The target is a transcriptional repressor from an unclassified Elusimicrobiota bacterium.

Target sequence: MKTREEIQGVFKAKQVPLTHQRLAVYEELSKRKDHPSAEALYEALKKSYPSLSLATVYKTLQTLHDMGMVSRVPSPIAQARYDACMDVHHHAVCVSCGKISDVFDPKLDAVAVPSLPGFEIAGHSVHFHGRCAKCAKANGSKAS

Starting minibinder sequence: SDRYYKYETIQELVKRIQELLRKFKLNKDLRKKGKEIIEEFEKIANGSNMSDEELDALMDRLYDLLEEIEKDLEEEDD

Here is the predicted structure of the unmutated complex.
Amino acid sequence: MKTREEIQGVFKAKQVPLTHQRLAVYEELSKRKDHPSAEALYEALKKSYPSLSLATVYKTLQTLHDMGMVSRVPSPIAQARYDACMDVHHHAVCVSCGKISDVFDPKLDAVAVPSLPGFEIAGHSVHFHGRCAKCAKANGSKAS
Amino acid sequence: SDRYYKYETIQELVKRIQELLRKFKLNKDLRKKGKEIIEEFEKIANGSNMSDEELDALMDRLYDLLEEIEKDLEEEDD
């Protein structure tokens, strides 16, 4: 997790003003491992930052993405989810509740991508779909 | 300036505005603005190729509309 001085350094290098609201959004996202939506970030912060708008959260996430500090997590479920971890990793998504888990596996990092005529492949990510243990129990998996 | 990320953000904002239009009784002007922006987005989704300037303008309009909706929802209308 970056220190505030490191965060200030990145913003200064990119010539982007570091406001209190931008810092708050980044720090809240960085603390979390549950891959929140923009709305979840807004709800977590609005009590401490009453003038914060949801539009400002989206604008801040765009700015942070442009600076290489945030990524969007692929999800088959409605709302986009966000991640401040920029290390190479992968995700597993519960299709019932939307829980996203980080997957760190060097074998997945090293998966060879195929040669594709007419296409320069730049990279890959692995995305798993399934059910978390909680949702698997709740949906009557015991019946089998 | 990642055009793919901008396009995905536009998709997200459109979905959010559509949800707000369904969930809340917004005033007439906001509903009209919402419908117009959604129609404009659908032209892109049907294969229209937008310039970077057009994408940025659409994003700004979506941010502005979302802010207007939030302000309207914060006011207690009788």
């Amino acid at each position: 997790m970056k220190t505030r001085e490191e965060i200030q350094g990145v913003f200064k290098a990119k010539q982007v003003p570091l406001t209190h609201q931008r810092l708050a959004v980044y720090e809240e996202l960085s603390k979390r491992k549950d891959h929140p939506s923009a709305e979840a970030l807004y709800e977590a912060l609005k009590k401490s930052y009453p003038s914060l708008s949801l539009a400002t959260v989206y604008k801040t996430l765009q700015t942070l993405h442009d600076m290489g500090m945030v990524s969007r997590v692929p999800s088959p479920i409605a709302q986009a989810r966000y991640d401040a971890c920029m290390d190479v990793h992968h995700h597993a998504v519960c299709v019932s509740c939307g829980k996203i888990s980080d997957v760190f596996d060097p074998k997945l990092d090293a998966v060879a991508v195929p040669s594709l005529p007419g296409f320069e492949i730049a990279g890959h990510s692995v995305h798993f779909h399934g059910r978390c243990a909680k949702c698997a129990k709740a949906n009557g998996s015991k019946a089998s | 300036s990642d055009r793919y990320y901008k396009y995905e953000t536009i998709q997200e904002l459109v979905k959010r505005i559509q949800e707000l239009l369904r969930k809340f009784k917004l005033n007439k002007d906001l509903r009209k603005k919402g419908k117009e922006i959604i129609e404009e987005f659908e032209k892109i989704a049907n294969g229209s190729n937008m310039s970077d300037e057009e994408l940025d303008a659409l994003m700004d309009r979506l941010y502005d509309l979302l802010e207007e909706i939030e302000k309207d929802l914060e006011e207690e209308d009788d």

Every structure and every statement about binding here came from computed predictions of the interface, not from measurement.

## Trial 1

The first mutations were Tyr5Ile + Leu66Thr + Glu67Gln. On the binder's first helix, Tyr5 lay against the target's Gln62, His65 and Arg72. On its third, Leu66 touched the target's Leu54, Ala55 and Tyr58, and Glu67 hydrogen-bonded to target Ser53.

Predicted binding was greatly reduced, and the binder could not be placed reliably. Shrinking both Tyr5 and Leu66 probably removed too much packing surface.

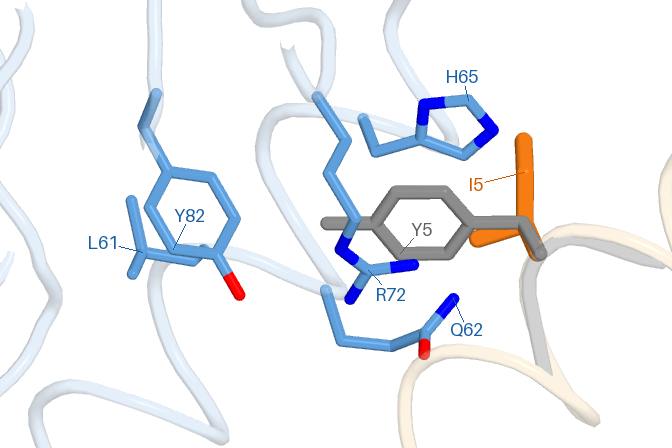
Tyr5Ile beside Gln62, His65 and Arg72, with the old side chain gray, the new one orange and the target's residues blue. Each close-up shows one of several predicted models, with close polar atoms joined by dashes; some don't hold up in repeat predictions, and the text doesn't count them.

## Trial 2

Tyr5Asp + Glu19Asp + Glu67Met + Glu70His altered the same ring and Ser53 partner, along with Glu19, which had no lasting contact. Binder Glu70 had touched the target's Ser53 and Leu54, hydrogen-bonding to the latter's backbone.

The calculation strongly disfavored the set and gave no dependable complex. Losing the ring or the backbone-binding carboxylate could each have contributed.

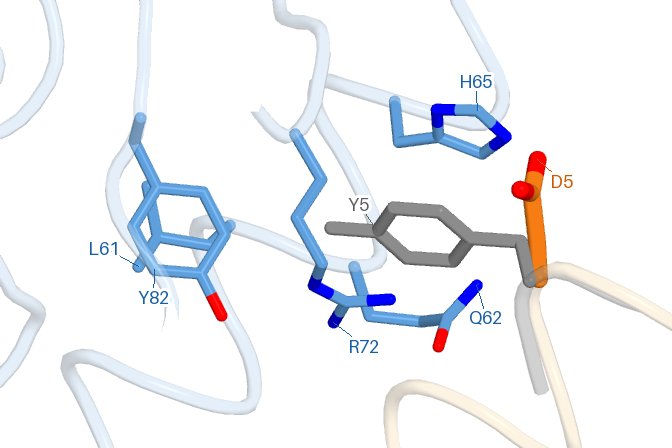
Tyr5Asp near the target's Gln62, His65 and Arg72.

## Trial 3

Leu66Gln changed only the binder leucine that rested on the target's Leu54, Ala55 and Tyr58.

The modelled interaction became much weaker, with no clear binding mode. Glutamine is close to leucine in size, so polarity was the likely problem: its amide needs hydrogen-bond partners that this largely nonpolar patch would struggle to supply.

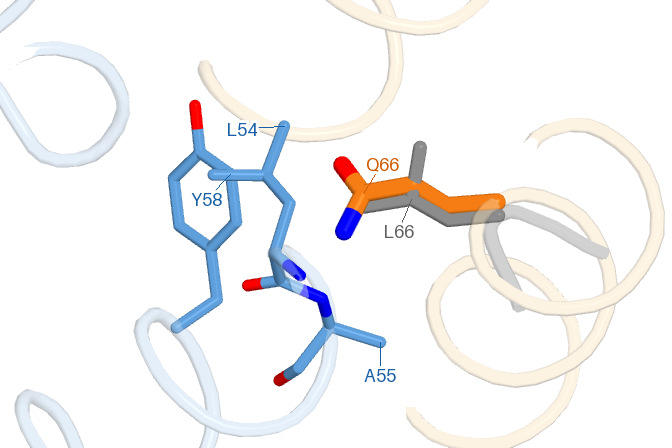
Leu66Gln facing the target's Leu54, Ala55 and Tyr58.

## Trial 4

Asp2Gln + Leu66Val + Glu67Leu revisited that leucine and the neighboring glutamate bonded to target Ser53. Binder Asp2 only grazed the target's His65.

The predicted effect was strongly negative, leaving the docking uncertain. Valine is nonpolar but shorter than leucine and less comfortable in a helix, though its share of the loss could not be separated out.

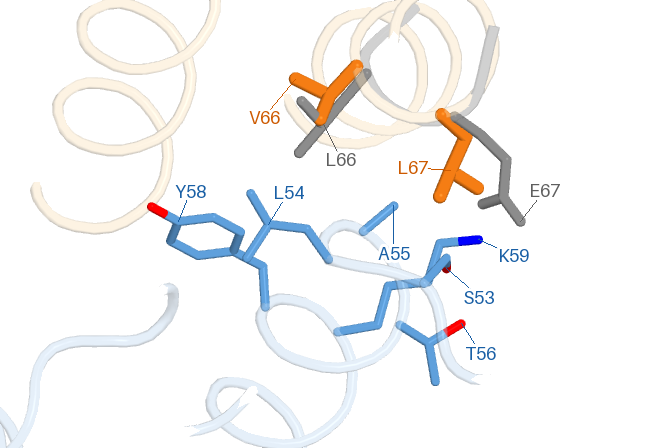
Leu66Val + Glu67Leu near the target's Ser53, Leu54, Ala55 and Tyr58.

## Trial 5

Glu12Leu replaced a first-helix residue that touched the target's Tyr58, Gln79 and Ala80 and hydrogen-bonded to the Ala80 backbone.

Predicted binding was essentially unchanged, so the starting design remained the parent. Leucine still reached Tyr58 and Ala80 but gave up Gln79 and the hydrogen bond. Binder Arg16 also lost its salt bridge to target Glu39, and binder Leu66 left Tyr58. Nonpolar packing apparently offset these losses.

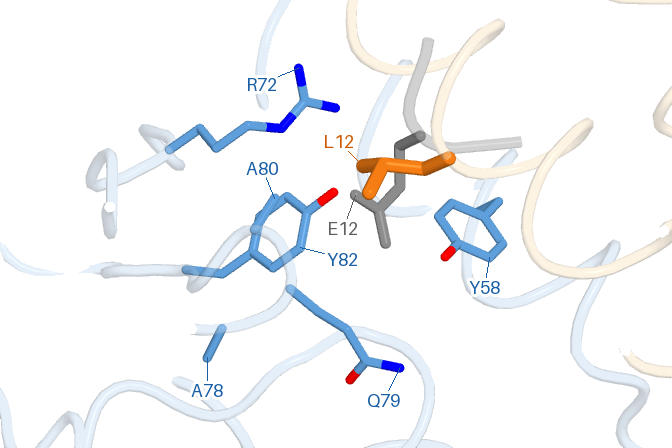
Glu12Leu among the target's Tyr58, Gln79 and Ala80.

## Trial 6

Glu12Ala cut the same glutamate, wedged against the target's Tyr58 and Ala80, down to a methyl group.

This was heavily disfavored by the calculation, and no trustworthy complex emerged. Since leucine had been tolerated, the position seemed to need enough side chain to fill the space, rather than a charge.

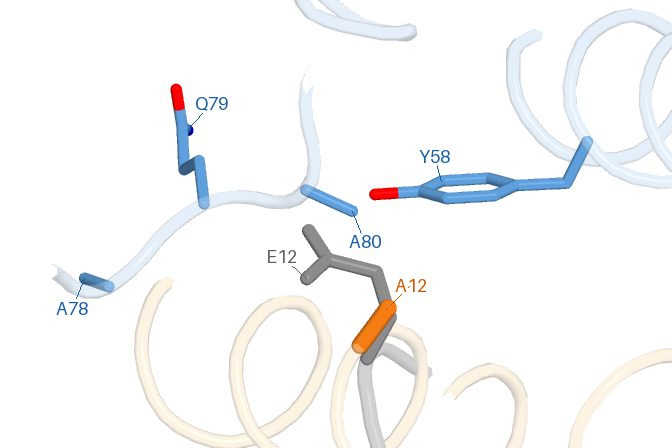
Alanine in place of Glu12, beside the target's Tyr58 and Ala80.

## Trial 7

Next came Leu13Phe + Lys15Ile + Met59Glu + Glu70Asp. Binder Leu13 leaned on target Tyr58, Lys15 brushed target Ala78, Met59 met target Gln62, and Glu70 bonded to the backbone of target Leu54.

Predicted binding fell sharply, and the binder's placement became unclear. Even the conservative Glu70Asp may have mattered, since aspartate holds its carboxylate one carbon closer to the helix.

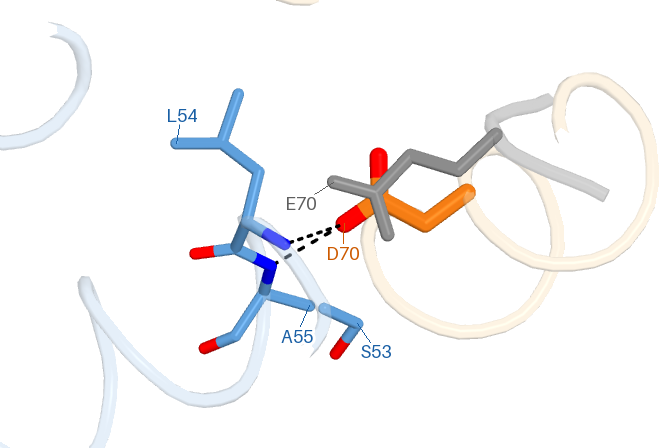
Glu70Asp next to the target's Ser53, Leu54 and Ala55.

## Trial 8

Glu12Asp + Leu13Ile + Arg16Glu reworked the middle of the first helix. Binder Glu12 and Leu13 both touched target Tyr58, while Arg16 lay on the target's Leu54 and formed a salt bridge with its Glu39.

The modelled interaction was far weaker and lacked a settled geometry. Putting an acid opposite Glu39 plausibly turned attraction into repulsion, and shortening residue 12 may have added to the cost.

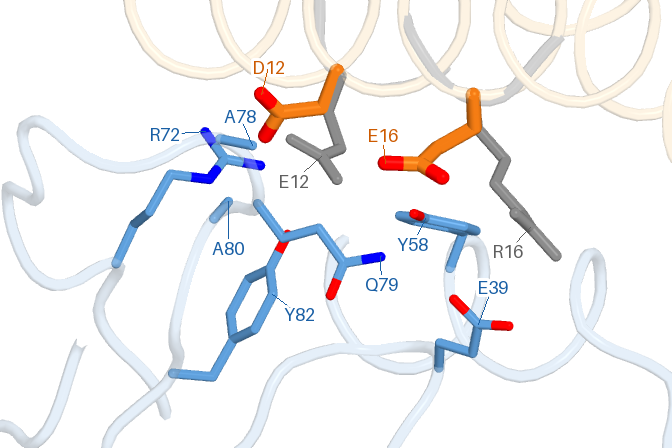
Arg16Glu + Glu12Asp with the target's Glu39, Tyr58 and Ala80.

## Trial 9

Tyr5Met + Lys6Ser + Glu12Met + Leu66Pro changed the binder residues resting on the target's His65, Ala80 and Leu54, plus Lys6, which only skimmed target Gln62.

The calculation disfavored this by a wide margin and found no convincing arrangement. Proline was a natural suspect, because it lacks the backbone NH that a helix relies on.

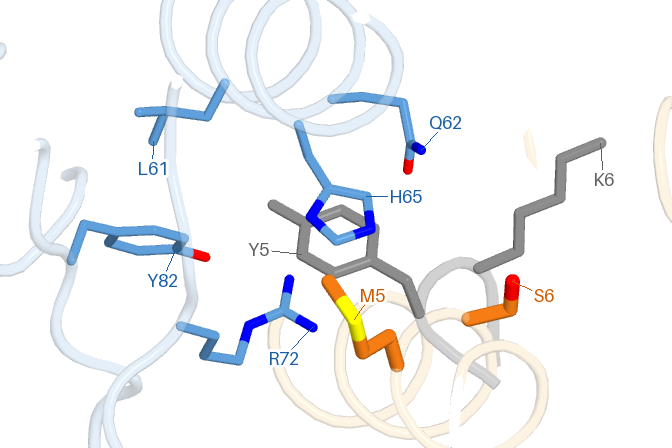
Tyr5Met + Lys6Ser near the target's Gln62, His65 and Arg72.

## Trial 10

Tyr5Phe + Lys6Arg + Glu12Leu all fell on the first helix. Binder Tyr5 sat against the target's Gln62, His65 and Arg72, Lys6 hardly reached Gln62, and Glu12 bonded to the backbone of target Ala80.

Predicted binding improved, and this variant became the parent. Phe5 kept the tyrosine's contacts, including a backbone hydrogen bond to Arg72, and added target Tyr82. Arg6 settled against Gln62 and formed a salt bridge with target Asp66. Leu12 behaved as before, and binder Arg16 again lost target Glu39. Since Glu12Leu alone had been neutral, the gain probably involved Phe5, Arg6 or both.

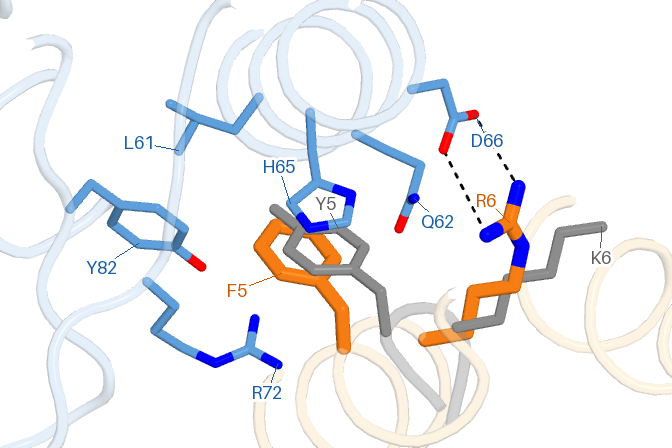
Tyr5Phe + Lys6Arg alongside the target's Gln62, Asp66, Arg72 and Tyr82.

## Trial 11

Tyr4Glu + Phe5Met + Met59Asn + Glu70Ser followed. Binder Tyr4 had no regular partner, Phe5 filled the site by target Tyr82, and Met59 touched target Gln62. Glu70 now bonded to the backbones of the target's Leu54 and Ala55.

The predicted effect was large and negative, with no reliable docking. Flexible methionine may have been a poor substitute for a flat ring, and serine was probably too short to take over from Glu70.

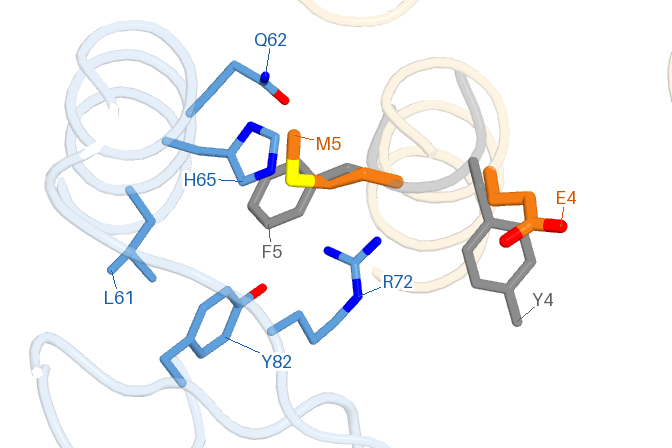
Phe5Met + Tyr4Glu near the target's His65, Arg72 and Tyr82.

## Trial 12

Arg16Lys swapped one positive residue for another. In the parent, binder Arg16 touched target Leu54 but no longer paired with target Glu39.

The modelled interaction got stronger, and Lys16 was carried forward. It stayed on Leu54 and restored the salt bridge to Glu39. Arginine had made that bridge in the starting design, so lysine seemed to fit better in the setting created by the earlier mutations.

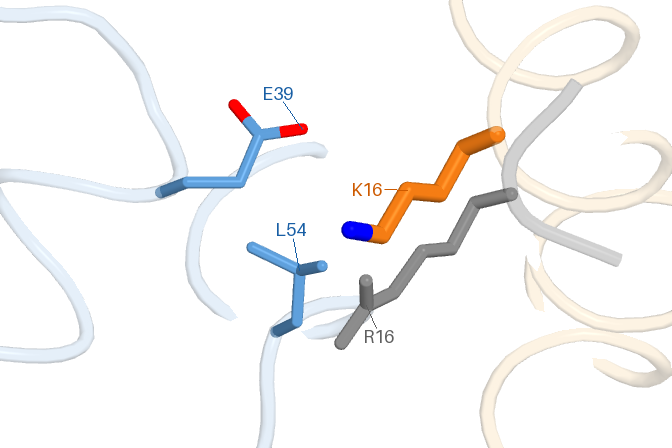
Arg16Lys beside the target's Glu39 and Leu54.

## Trial 13

Phe5Val + Met59Gln + Glu67Pro + Glu70Arg replaced the binder's ring by target Tyr82, its methionine on target Gln62, and the glutamates around target Ser53.

Predicted binding was much reduced, and no credible complex formed in the model. Likely causes included the missing ring, a proline within the third helix, and an arginine unable to accept hydrogen bonds from backbone NH groups.

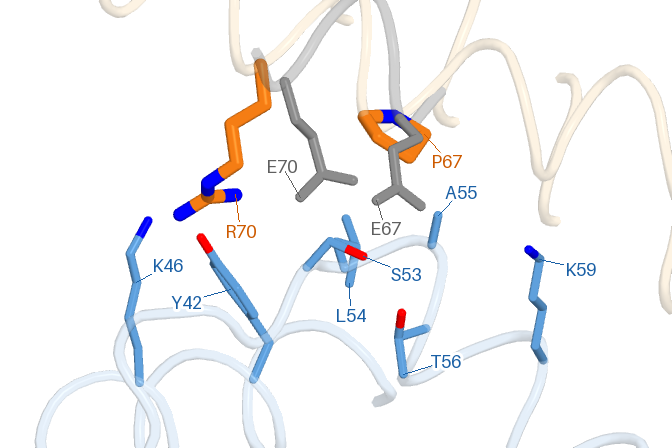
Glu70Arg + Glu67Pro near the target's Ser53, Leu54 and Ala55.

## Trial 14

Met59Thr altered a third-helix residue whose only partner was the target's Gln62.

The calculation disfavored it. Thr59 made no consistent contact with the target, suggesting that methionine's length was needed to span the gap.

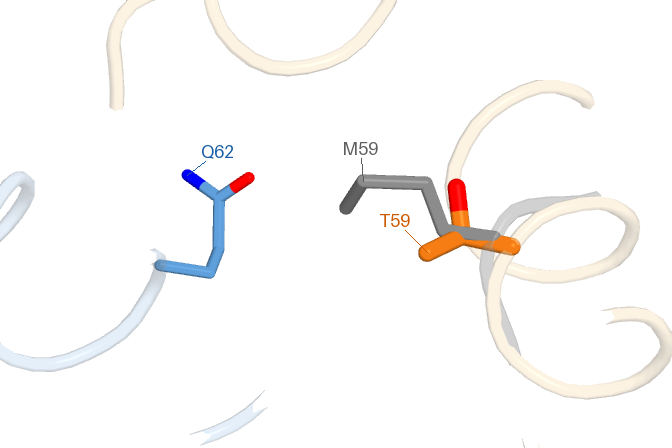
Met59Thr opposite the target's Gln62.

## Trial 15

In Leu12Tyr + Glu70Tyr + Glu74Gly, the outgoing Leu12 touched the target's Tyr58 and Ala80, Glu70 held the backbone of target Leu54 and Ala55, and Glu74 formed a salt bridge with target Lys46.

The modelled interaction weakened greatly, and the binder shifted. Tyr12 left Tyr58 for the target's Arg72, Ala78, Gln79 and Ala80. Tyr70 touched Leu54 without the hydrogen bonds, and Gly74 lost contact. Binder Lys16 and Leu66 also slipped off Leu54 and Ala55, respectively. The bulky rings may have pushed the helices out of position.

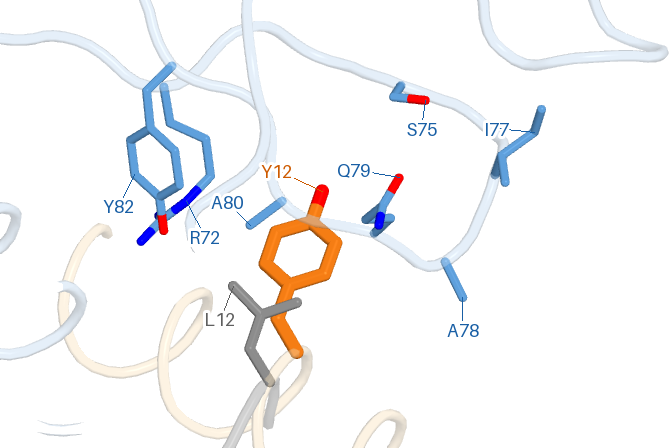
Leu12Tyr with the target's Arg72, Ala78, Gln79 and Ala80.

## Trial 16

Arg6Asn + Tyr63Val + Glu67Asp shortened three binder side chains. Arg6 paired with target Asp66, Tyr63 covered the target's Tyr58 and Lys59, and Glu67 bonded to target Ser53.

The predicted effect was severely negative, and the binding mode was left undefined. Losing a charge pair and a broad aromatic surface together was a plausible explanation.

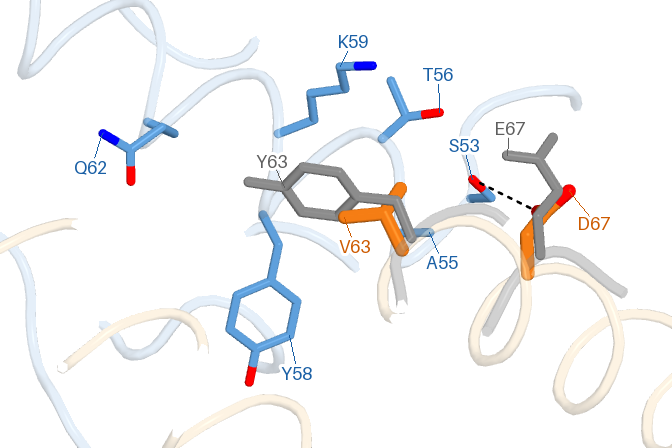
Tyr63Val + Glu67Asp near the target's Ser53, Tyr58 and Lys59.

## Trial 17

Arg6Tyr replaced the binder arginine that lay on the target's Gln62 and formed a salt bridge with its Asp66.

Predicted binding was reduced. Tyr6 kept Gln62 and hydrogen-bonded to Asp66, while binder Glu67 still touched target Ser53 but lost its hydrogen bond. A neutral hydroxyl appeared to be a weaker partner for Asp66 than a positive charge.

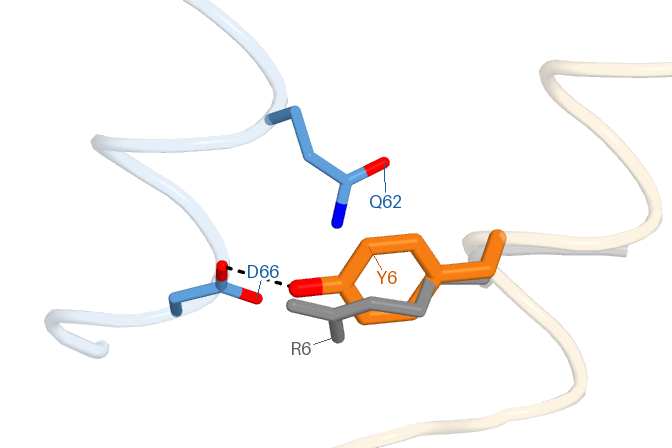
Arg6Tyr beside the target's Gln62 and Asp66.

## Trial 18

Asp2Ser + Glu8Asp + Gln11Arg + Leu13Ile ran along the first helix. Binder Asp2 sat near the like-charged target Asp66, Glu8 paired with target Arg72, Gln11 had no stable contact, and Leu13 touched target Tyr58.

The calculation favored the set, which became the parent. Asp8 and Ile13 kept their predecessors' partners, Arg11 stayed clear of the target, and Ser2 lightly brushed His65 and Asp66. Binder Phe5 gained target Leu61, although hydrogen bonds were lost from binder Phe5 and Thr9 to Arg72, and from Glu67 to Ser53. Relieved repulsion and fuller packing may have outweighed those losses, but no single mutation could be credited.

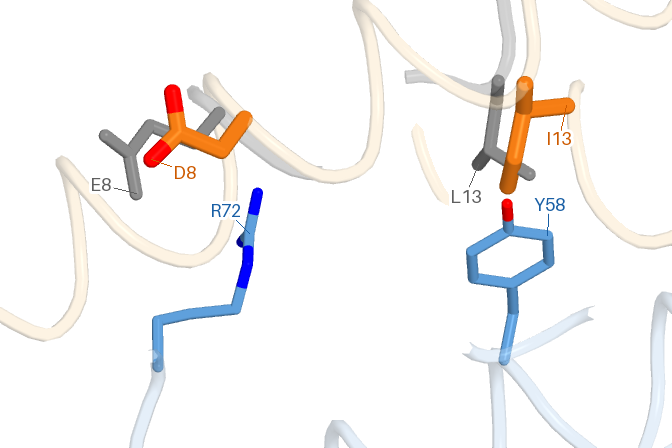
Glu8Asp + Leu13Ile against the target's Arg72 and Tyr58.

## Trial 19

Ser1Ala + Phe5Tyr + Leu12Met + Lys16Asp changed a terminal serine that grazed target His65, the ring by the target's Leu61 and Tyr82, the leucine on its Tyr58 and Ala80, and the lysine paired with its Glu39.

Predicted binding dropped steeply, with no secure placement. Tyr5 had been workable in the starting design, so an acid facing Glu39 looked the likelier cause.

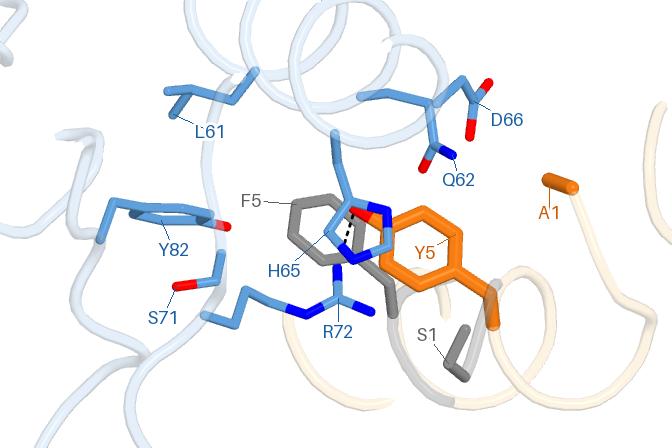
Phe5Tyr + Ser1Ala near the target's Leu61, His65 and Tyr82.

## The final design

The best design came from trial 18, with a confidently modelled interface and far better predicted binding than the start. It carried Asp2Ser + Tyr5Phe + Lys6Arg + Glu8Asp + Gln11Arg + Glu12Leu + Leu13Ile + Arg16Lys.

Final sequence: SSRYFRYDTIRLIVKKIQELLRKFKLNKDLRKKGKEIIEEFEKIANGSNMSDEELDALMDRLYDLLEEIEKDLEEEDD

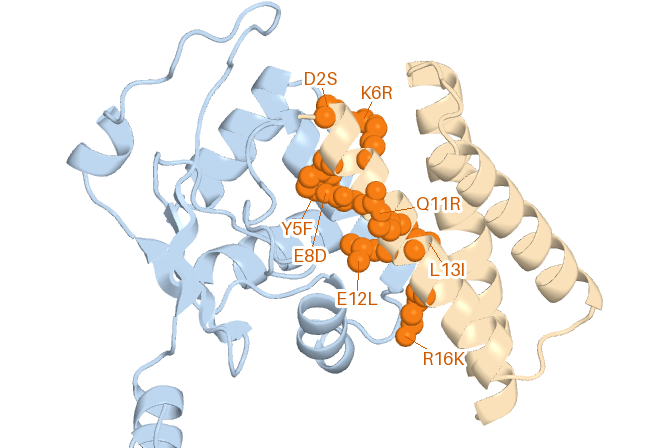
The final complex, with the target pale blue, the binder pale orange and the side chains that differ from the start as orange spheres.

## What the target wants

The predictions favored nonpolar packing across the binder's first and third helices: Leu12, Ile13 and Tyr63 around the target's Tyr58, Leu66 on its Leu54 and Ala55, and a long Met59 reaching its Gln62. An aromatic ring at binder position 5 suited the site formed by the target's Leu61, Gln62, His65, Arg72 and Tyr82.

Around this core, they favored complementary charges: binder Arg6 for target Asp66, Lys16 for target Glu39, and an acid at position 8 for target Arg72. Binder Glu70 supplied hydrogen bonds to the backbone of target Leu54 and Ala55, with Glu67 beside target Ser53.

Single mutations argued against a polar residue at binder position 66, a tiny one at 12, a short one at 59 and a neutral replacement for Arg6. Less directly, combined mutations argued against losing the ring at 5, replacing Glu70, putting proline in the third helix, or placing an acid opposite the target's Glu39.